# A nanobody against the S1 motif of ribosomal protein bS1c

## The starting interface

The starting design is a nanobody modelled against the S1 motif domain of small ribosomal subunit protein bS1c from Porphyra purpurea.

Target sequence: DSLLDVRIKGFNKGGMIVNLEGISGFVPNSHLNNFSKNTSSTNKFIKLKLLNVEEKSNNLILSHR

Starting nanobody: QVQLQESGGGLVQPGGSLRLSCAASGSIYSIYAEGWYRQVPGKERELVATIFHHGGEVFADSARGRFTISRGNAKNTVYLQMNNLKPEDTAVYYCWSLTHHDGPEHTWGQGTQVTVSS

Residues are numbered sequentially along each chain, not by an antibody scheme. Structures and outcomes are all computed: a prediction of the interface, not an experiment, ranks each design.

The nanobody covers a hydrophobic patch formed by the target's strand residues L4, L20, I23, L50 and V53. From CDR3, W96 lies against target L20, E21 and I23, L98 against target L4, L20 and L50, and P104 against target S2, L4 and L50. Y32 in CDR1 rests on target L50 and V53.

On one side, CDR2 residues F52, H54 and V58 meet target I23, V53, E55 and N58. On another, binder Y37, H106 and W108 surround target E21, with Y37 hydrogen bonding to its backbone. Every edit below is to the nanobody, and each trial is compared with the parent sequence, the highest-ranked design up to that point.

## The edges of the hydrophobic patch

Trial 1, T50L+E105Y, ranks higher than the start. In CDR2, T50 only grazes target I23, whereas leucine settles against it. In CDR3, E105 brushes target S2 and L4, and tyrosine keeps just the light touch on L4. Binder H106 also gains contact with target L20. More nonpolar surface beside the patch may explain the gain, though neither edit is tested alone. Both enter the parent sequence.

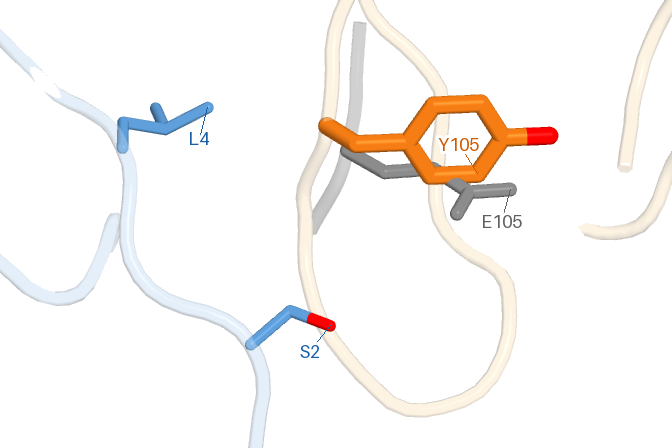
E105Y beside target S2 and L4, with the old side chain in gray, the new one in orange and target residues in blue. These views use one predicted model apiece and draw its polar contacts as dashes; the text follows the consensus of the predictions, so the two can differ.

Trial 2 makes Y32D+G56F+G103K, and predicted affinity falls sharply. No reliable binding pose emerges. Aspartate puts a charge where Y32 covers target L50 and V53, which is probably costly. The two glycines, lying close to target N58 and S2 respectively, also acquire large side chains that may not fit.

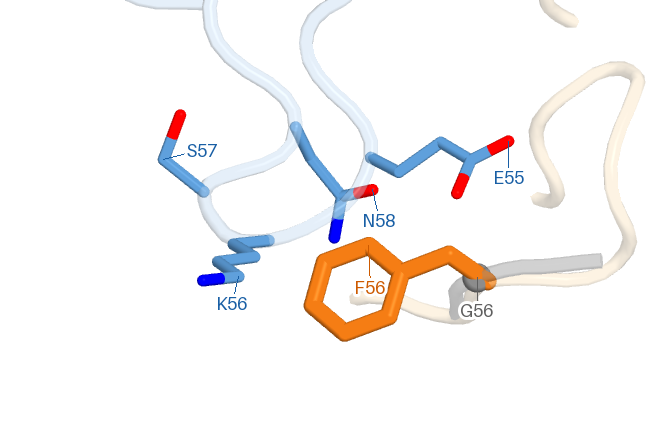
G56F laid onto the earlier design's pose, near target E55, K56, S57 and N58.

In trial 3, F52N+V58I ranks far lower. The parent's F52 ring spans target I23, V53 and N58, and binder V58 leans on that same asparagine. The variant cannot be placed with confidence. Exchanging the ring for a small amide while enlarging its neighbor may unsettle CDR2, but the two effects cannot be separated.

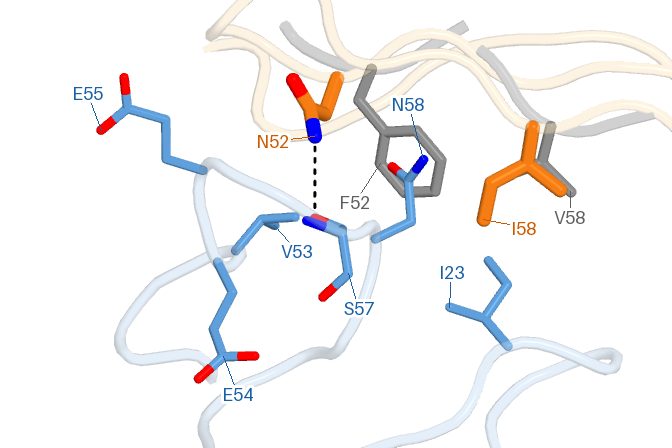
F52N+V58I with target I23, V53, E55 and N58.

With H54D+D102Y in trial 4, predicted affinity is much lower. In the parent, H54 lies against target V53 and E55 and hydrogen bonds to N58, while D102 in CDR3 uses its backbone to hydrogen bond with target S2. The variant's pose is uncertain. Repulsion between the new aspartate and target E55 is one plausible cause.

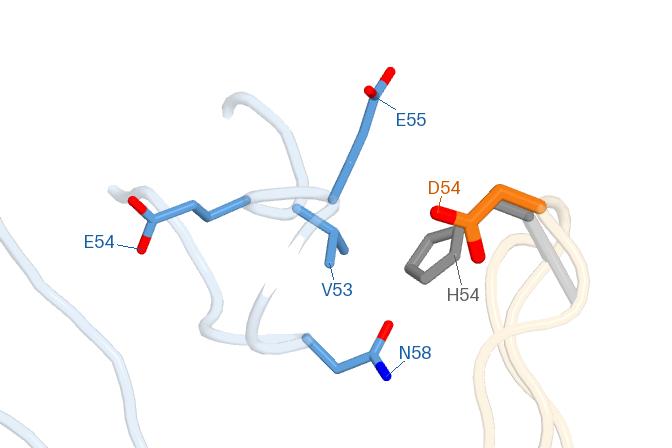
H54D beside target V53, E54, E55 and N58.

## CDR3 and the target's leucines

Trial 5 brings L50F+L98V and ranks well below the parent sequence, with no dependable pose. Binder L98 reaches target L4, L20 and L50, and a shorter valine may be unable to span them. At binder position 50, a rigid ring replaces the leucine that fits against target I23. Either change could disturb the nonpolar core.

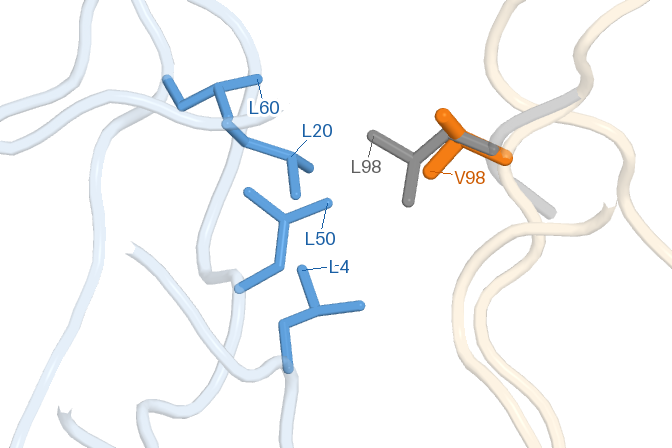
L98V laid onto the earlier design's pose, among target L4, L20, L50 and L60.

Predicted affinity falls for L98P+Y105K in trial 6. The nanobody adopts a different pose, in which P98 still meets target L4 and L20 but loses target L50. K105 finds no consistent partner, where tyrosine had skimmed target L4. Proline has less reach than leucine and constrains the backbone, which may contribute to the rearrangement.

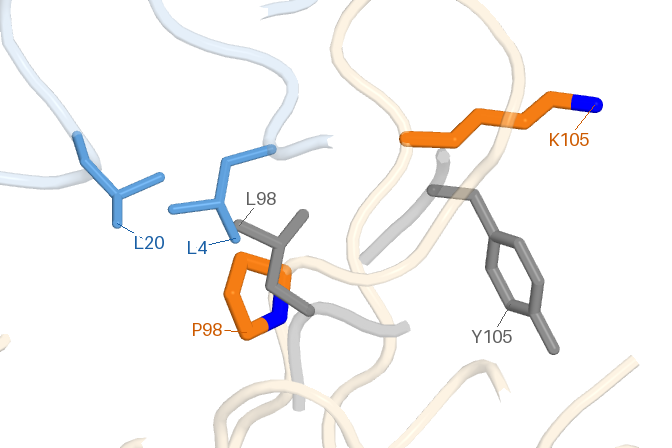
L98P+Y105K near target L4 and L20, with the old binder laid onto the new pose.

Trial 7, E57H+G103R, ranks far lower, and the complex is no longer confidently predicted. In the parent, E57 in CDR2 only brushes target N58, and G103 only brushes target S2. Such light contacts do not explain the size of the loss. Since lysine at 103 also appears in a much weaker prediction, CDR3 may depend on glycine's small size or flexibility there.

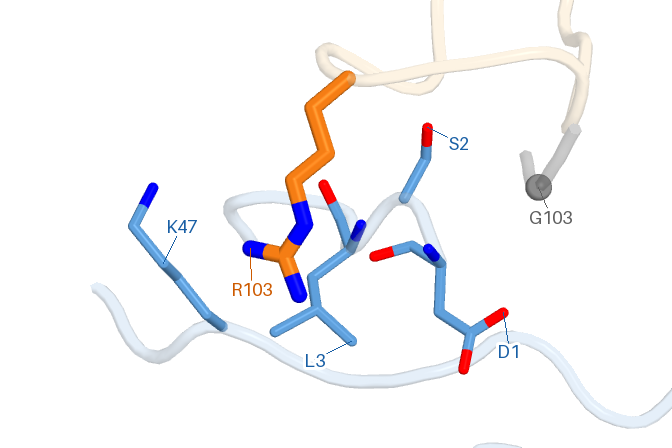
G103R laid onto the earlier design's pose, near target D1, S2, L3 and K47.

For Y32D+F52N+G56N in trial 8, predicted affinity drops steeply and the pose is unresolved. The parent's Y32 and F52 flank target V53 and between them also cover target L50, I23 and N58. Making both small and polar at once probably leaves too much of that surface uncovered. The added side chain at 56, next to target N58, could also contribute.

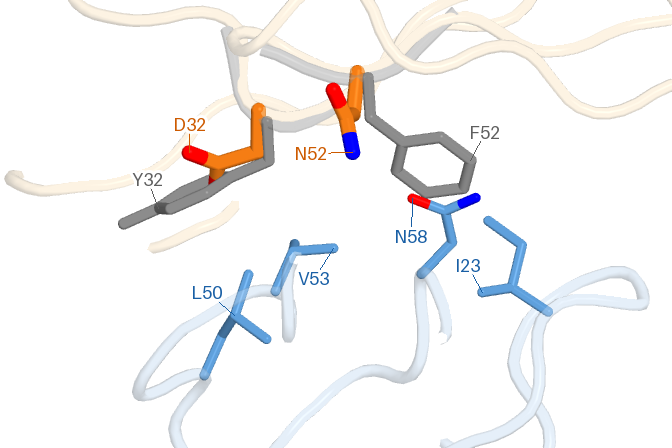
F52N and Y32D laid onto the earlier design's pose, with target I23, L50, V53 and N58.

Trial 9 introduces G56A+Y105P and ranks lower. The pose shifts: A56 rests on target V53 and E55, away from the N58 that glycine approached, and P105 has no lasting contact. Binder Y32 gains target S2 and L4. F52 trades target I23 and N58 for target L50, and H54 no longer lies against target E55. The new contacts apparently do not compensate for displacing CDR2.

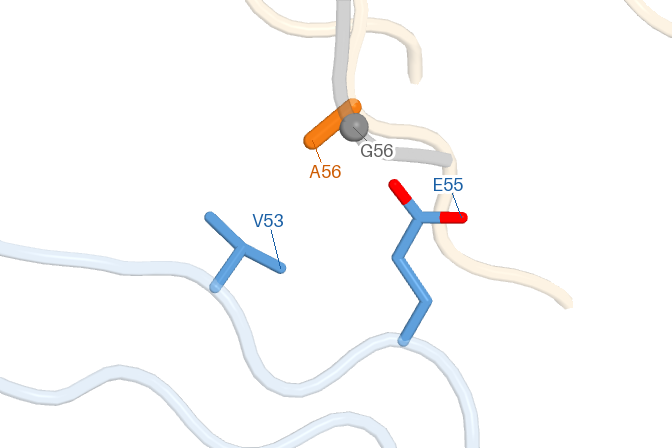
G56A against target V53 and E55, with the old binder laid onto the new pose.

## CDR1 and CDR2 around target V53

In trial 10, predicted affinity is lower with F52N+H54N+P104G. N52 hydrogen bonds to target N58 and N54 to target E55, but the rings' close contacts with target I23 and V53 are gone. G104 merely skims target S2, L3, L4 and L50, where proline sat firmly against S2, L4 and L50. Binder G103 gains a backbone hydrogen bond with target L50, while L98 and H106 both lose target L20. Here the polar gains seem not to repay the lost nonpolar contact.

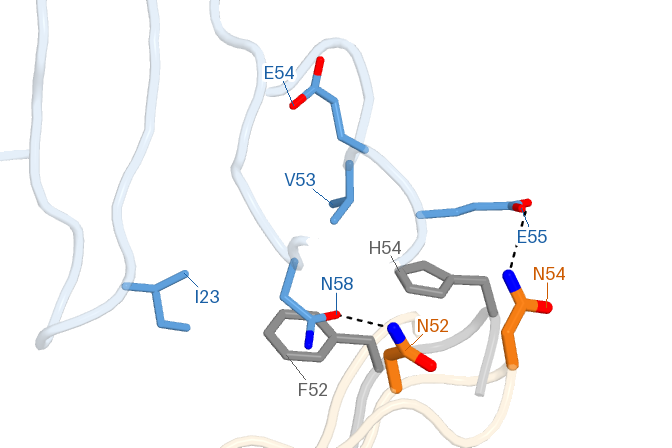
F52N+H54N with target I23, V53, E55 and N58.

Y32H+L50R, trial 11, ranks far lower and yields no trustworthy pose. Histidine offers a smaller, more polar ring than tyrosine to target L50 and V53. Arginine brings a long, charged side chain to the spot where binder L50 meets target I23. Both look like poor matches for these greasy partners.

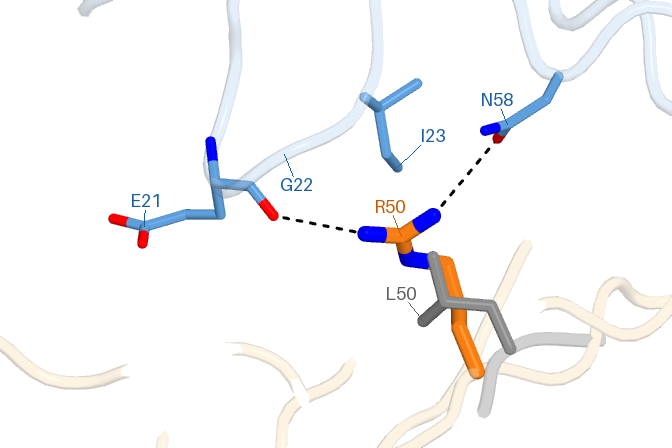
L50R near target E21, G22, I23 and N58.

Trial 12 combines Y32I+D102S+Y105N, and predicted affinity falls a long way. The binding mode is again uncertain. Isoleucine is hydrophobic, but it may not reproduce tyrosine's broad face over target L50 and V53. The other edits alter CDR3 where the D102 backbone bonds to target S2 and Y105 grazes target L4, so the loss cannot be assigned to position 32 alone.

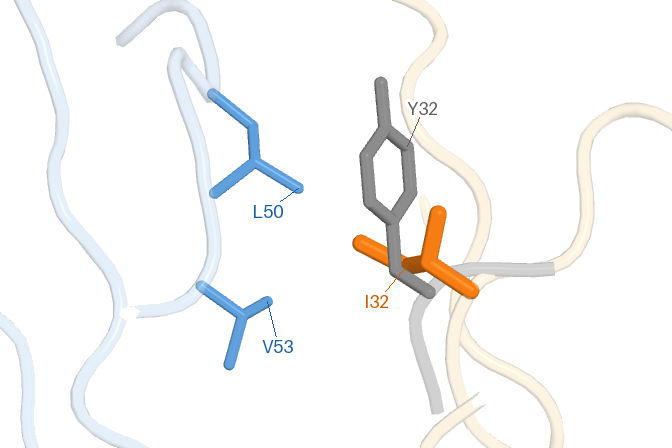
Y32I laid onto the earlier design's pose, beside target L50 and V53.

Trial 13 makes H53G+V58T, which ranks higher. Binder H53 had rested on target V53 and binder V58 on target N58, yet neither replacement keeps a regular contact. H106 also loses its hold on target E21. The contacts do not explain the improvement, although glycine might let CDR2 bend more comfortably. Both edits are carried forward.

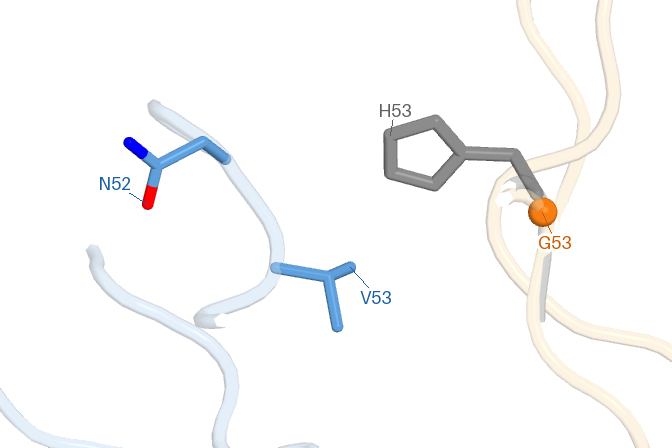
H53G beside target N52 and V53.

With F52N+G56N in trial 14, predicted affinity is far lower than for the new parent sequence, and no pose is well supported. As in trial 8, the ring over target I23, V53 and N58 is removed while the glycine beside N58 gains a side chain. Binder Y32 is intact this time, so the pair is damaging even without Y32D.

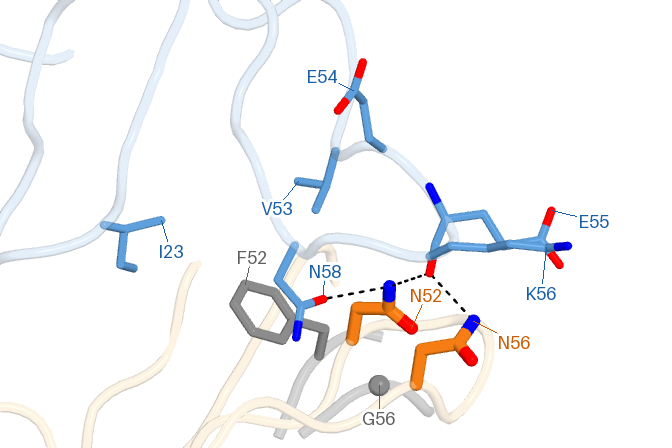
F52N+G56N with target I23, V53, E55, K56 and N58.

## CDR2 and target N58

Trial 15 makes A33V+F52N+D102Y, and predicted affinity rises. N52 gives up the ring's contact with target I23 and V53, but lies against target N58 and hydrogen bonds to both it and the backbone of target E55. In CDR1, V33 lightly touches target I23, V53 and N58, where alanine reached only I23. Y102 just grazes target S2, without the earlier backbone bond.

Nearby, binder L50 gains contact with target N58, and T58 hydrogen bonds to that asparagine and meets target S57. H54 loses its bond to target N58, and L98 loses target L20. F52N and D102Y have both appeared in lower-ranked designs, so context matters. Valine may partly fill the space left by the ring, while retaining G56 may leave room for the polar network. All three edits join the parent sequence.

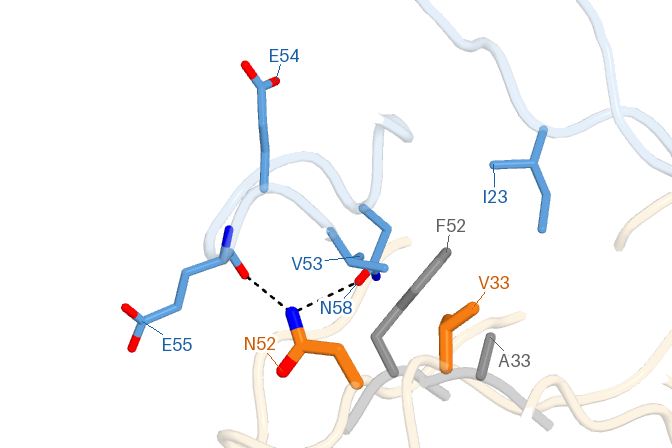
F52N and A33V with target I23, V53, E55 and N58.

Trial 16, N52K+G56N+P104N, ranks far lower. K52 lies along target V53 and N58 but makes neither of asparagine's hydrogen bonds. N56 only brushes target E55 through N58, losing the bond that the G56 backbone made to N58. Binder L50 also loses target N58, and T58 loses target S57. In CDR3, N104 keeps contact with target L4 and L50 and adds hydrogen bonds to target S2 and the L50 backbone. The dismantled CDR2 network is therefore the likelier cause.

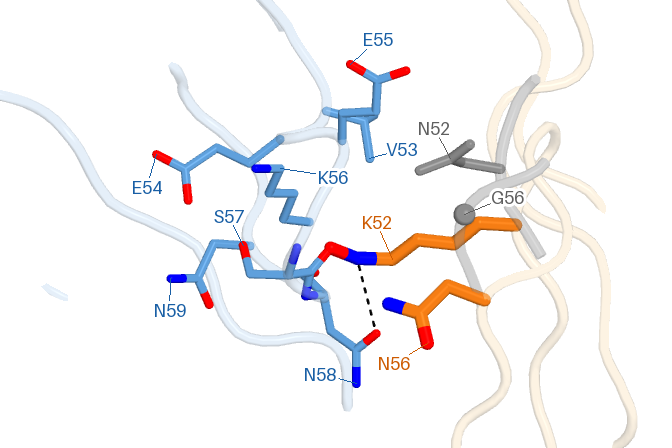
N52K and G56N with target V53, E55, K56, S57 and N58.

In trial 17, predicted affinity is higher with L50T+E57P. The restored threonine now keeps close contact with target I23 and adds a hydrogen bond to target N58. P57 only grazes N58, where glutamate grazed both target K56 and N58, and it may stiffen the loop. Binder V33 settles on target I23, H54 bonds to target E55, and L98 reaches target L60. Binder T58 loses its bond to N58, and H106 loses target L20.

Leucine at 50 was part of the gain in trial 1, so the preference may depend on its neighbors, with threonine suiting the more polar setting around binder N52. Both edits are kept.

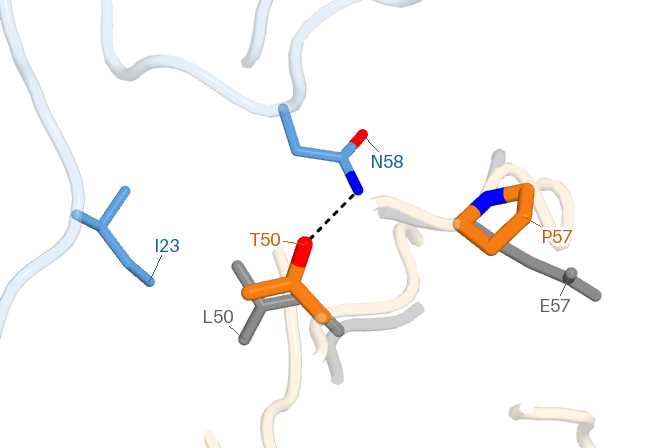
L50T+E57P beside target I23 and N58.

L98I+Y102F ranks lower in trial 18. Isoleucine keeps target L60 and picks up target L20, but loses target L4 and L50. F102 makes a backbone hydrogen bond to target S2, which tyrosine only brushed. Binder V33 moves from target I23 to V53, and H106 regains target L20. Isoleucine branches closer to the backbone than leucine and may fit this hollow less well, consistent with the valine and proline trials.

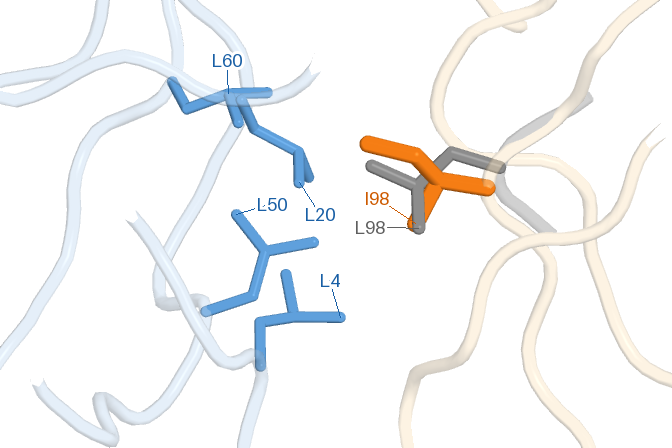
L98I among target L4, L20, L50 and L60.

Trial 19 makes T50V+T58A, and predicted affinity falls heavily, leaving no credible pose. Valine resembles threonine in shape but lacks the hydroxyl that can bond to target N58. Alanine removes much of the side chain that rests on target S57 and N58. Weakening both supports around N58 probably accounts for the loss.

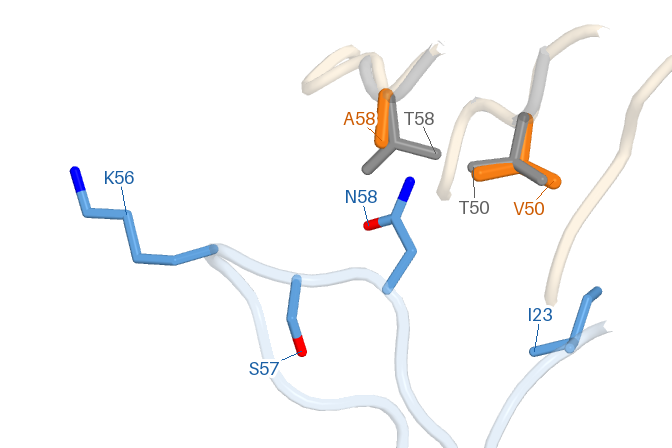
T50V+T58A laid onto the earlier design's pose, with target I23, K56, S57 and N58.

## What the target wants

The best design comes from trial 17. It ranks far above the start and has a confidently predicted interface. It carries A33V+F52N+H53G+E57P+V58T+D102Y+E105Y, with position 50 back to threonine.

Final nanobody: QVQLQESGGGLVQPGGSLRLSCAASGSIYSIYVEGWYRQVPGKERELVATINGHGGPTFADSARGRFTISRGNAKNTVYLQMNNLKPEDTAVYYCWSLTHHYGPYHTWGQGTQVTVSS

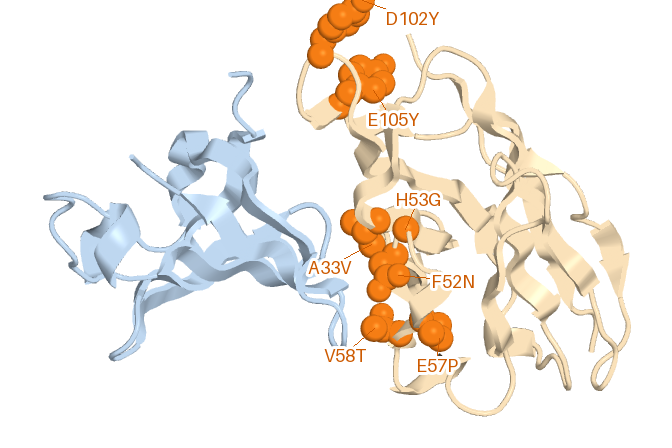
The final complex, with the target in pale blue, the binder in pale orange and side chains that differ from the start as orange spheres.

The predictions favor well-fitted nonpolar side chains over the hydrophobic patch. That means an aromatic Y32 on target L50 and V53, a small branched V33 on target I23, L98 among target L4, L50 and L60, and P104 against target S2 and L4. Binder Y37, W96 and W108 hold the region around target E21, though no trial tests them.

At target E55 and N58, the predictions favor compact, neutral hydrogen-bonding groups. Binder T50, N52 and the G56 backbone converge on target N58, with T58 resting alongside, while N52 and H54 bond to target E55. These residues are best treated as a set, because N52 ranks higher only in a design that also has V33, G53, T58 and Y102.

The predictions argue against replacing binder Y32, H54, L98 or P104, and against adding side chains at G56 or G103. They also disfavor new charges: every trial that introduces aspartate, lysine or arginine ranks lower. All edits come in combinations, so these are recurring patterns rather than isolated effects, and whether any design really binds remains unknown.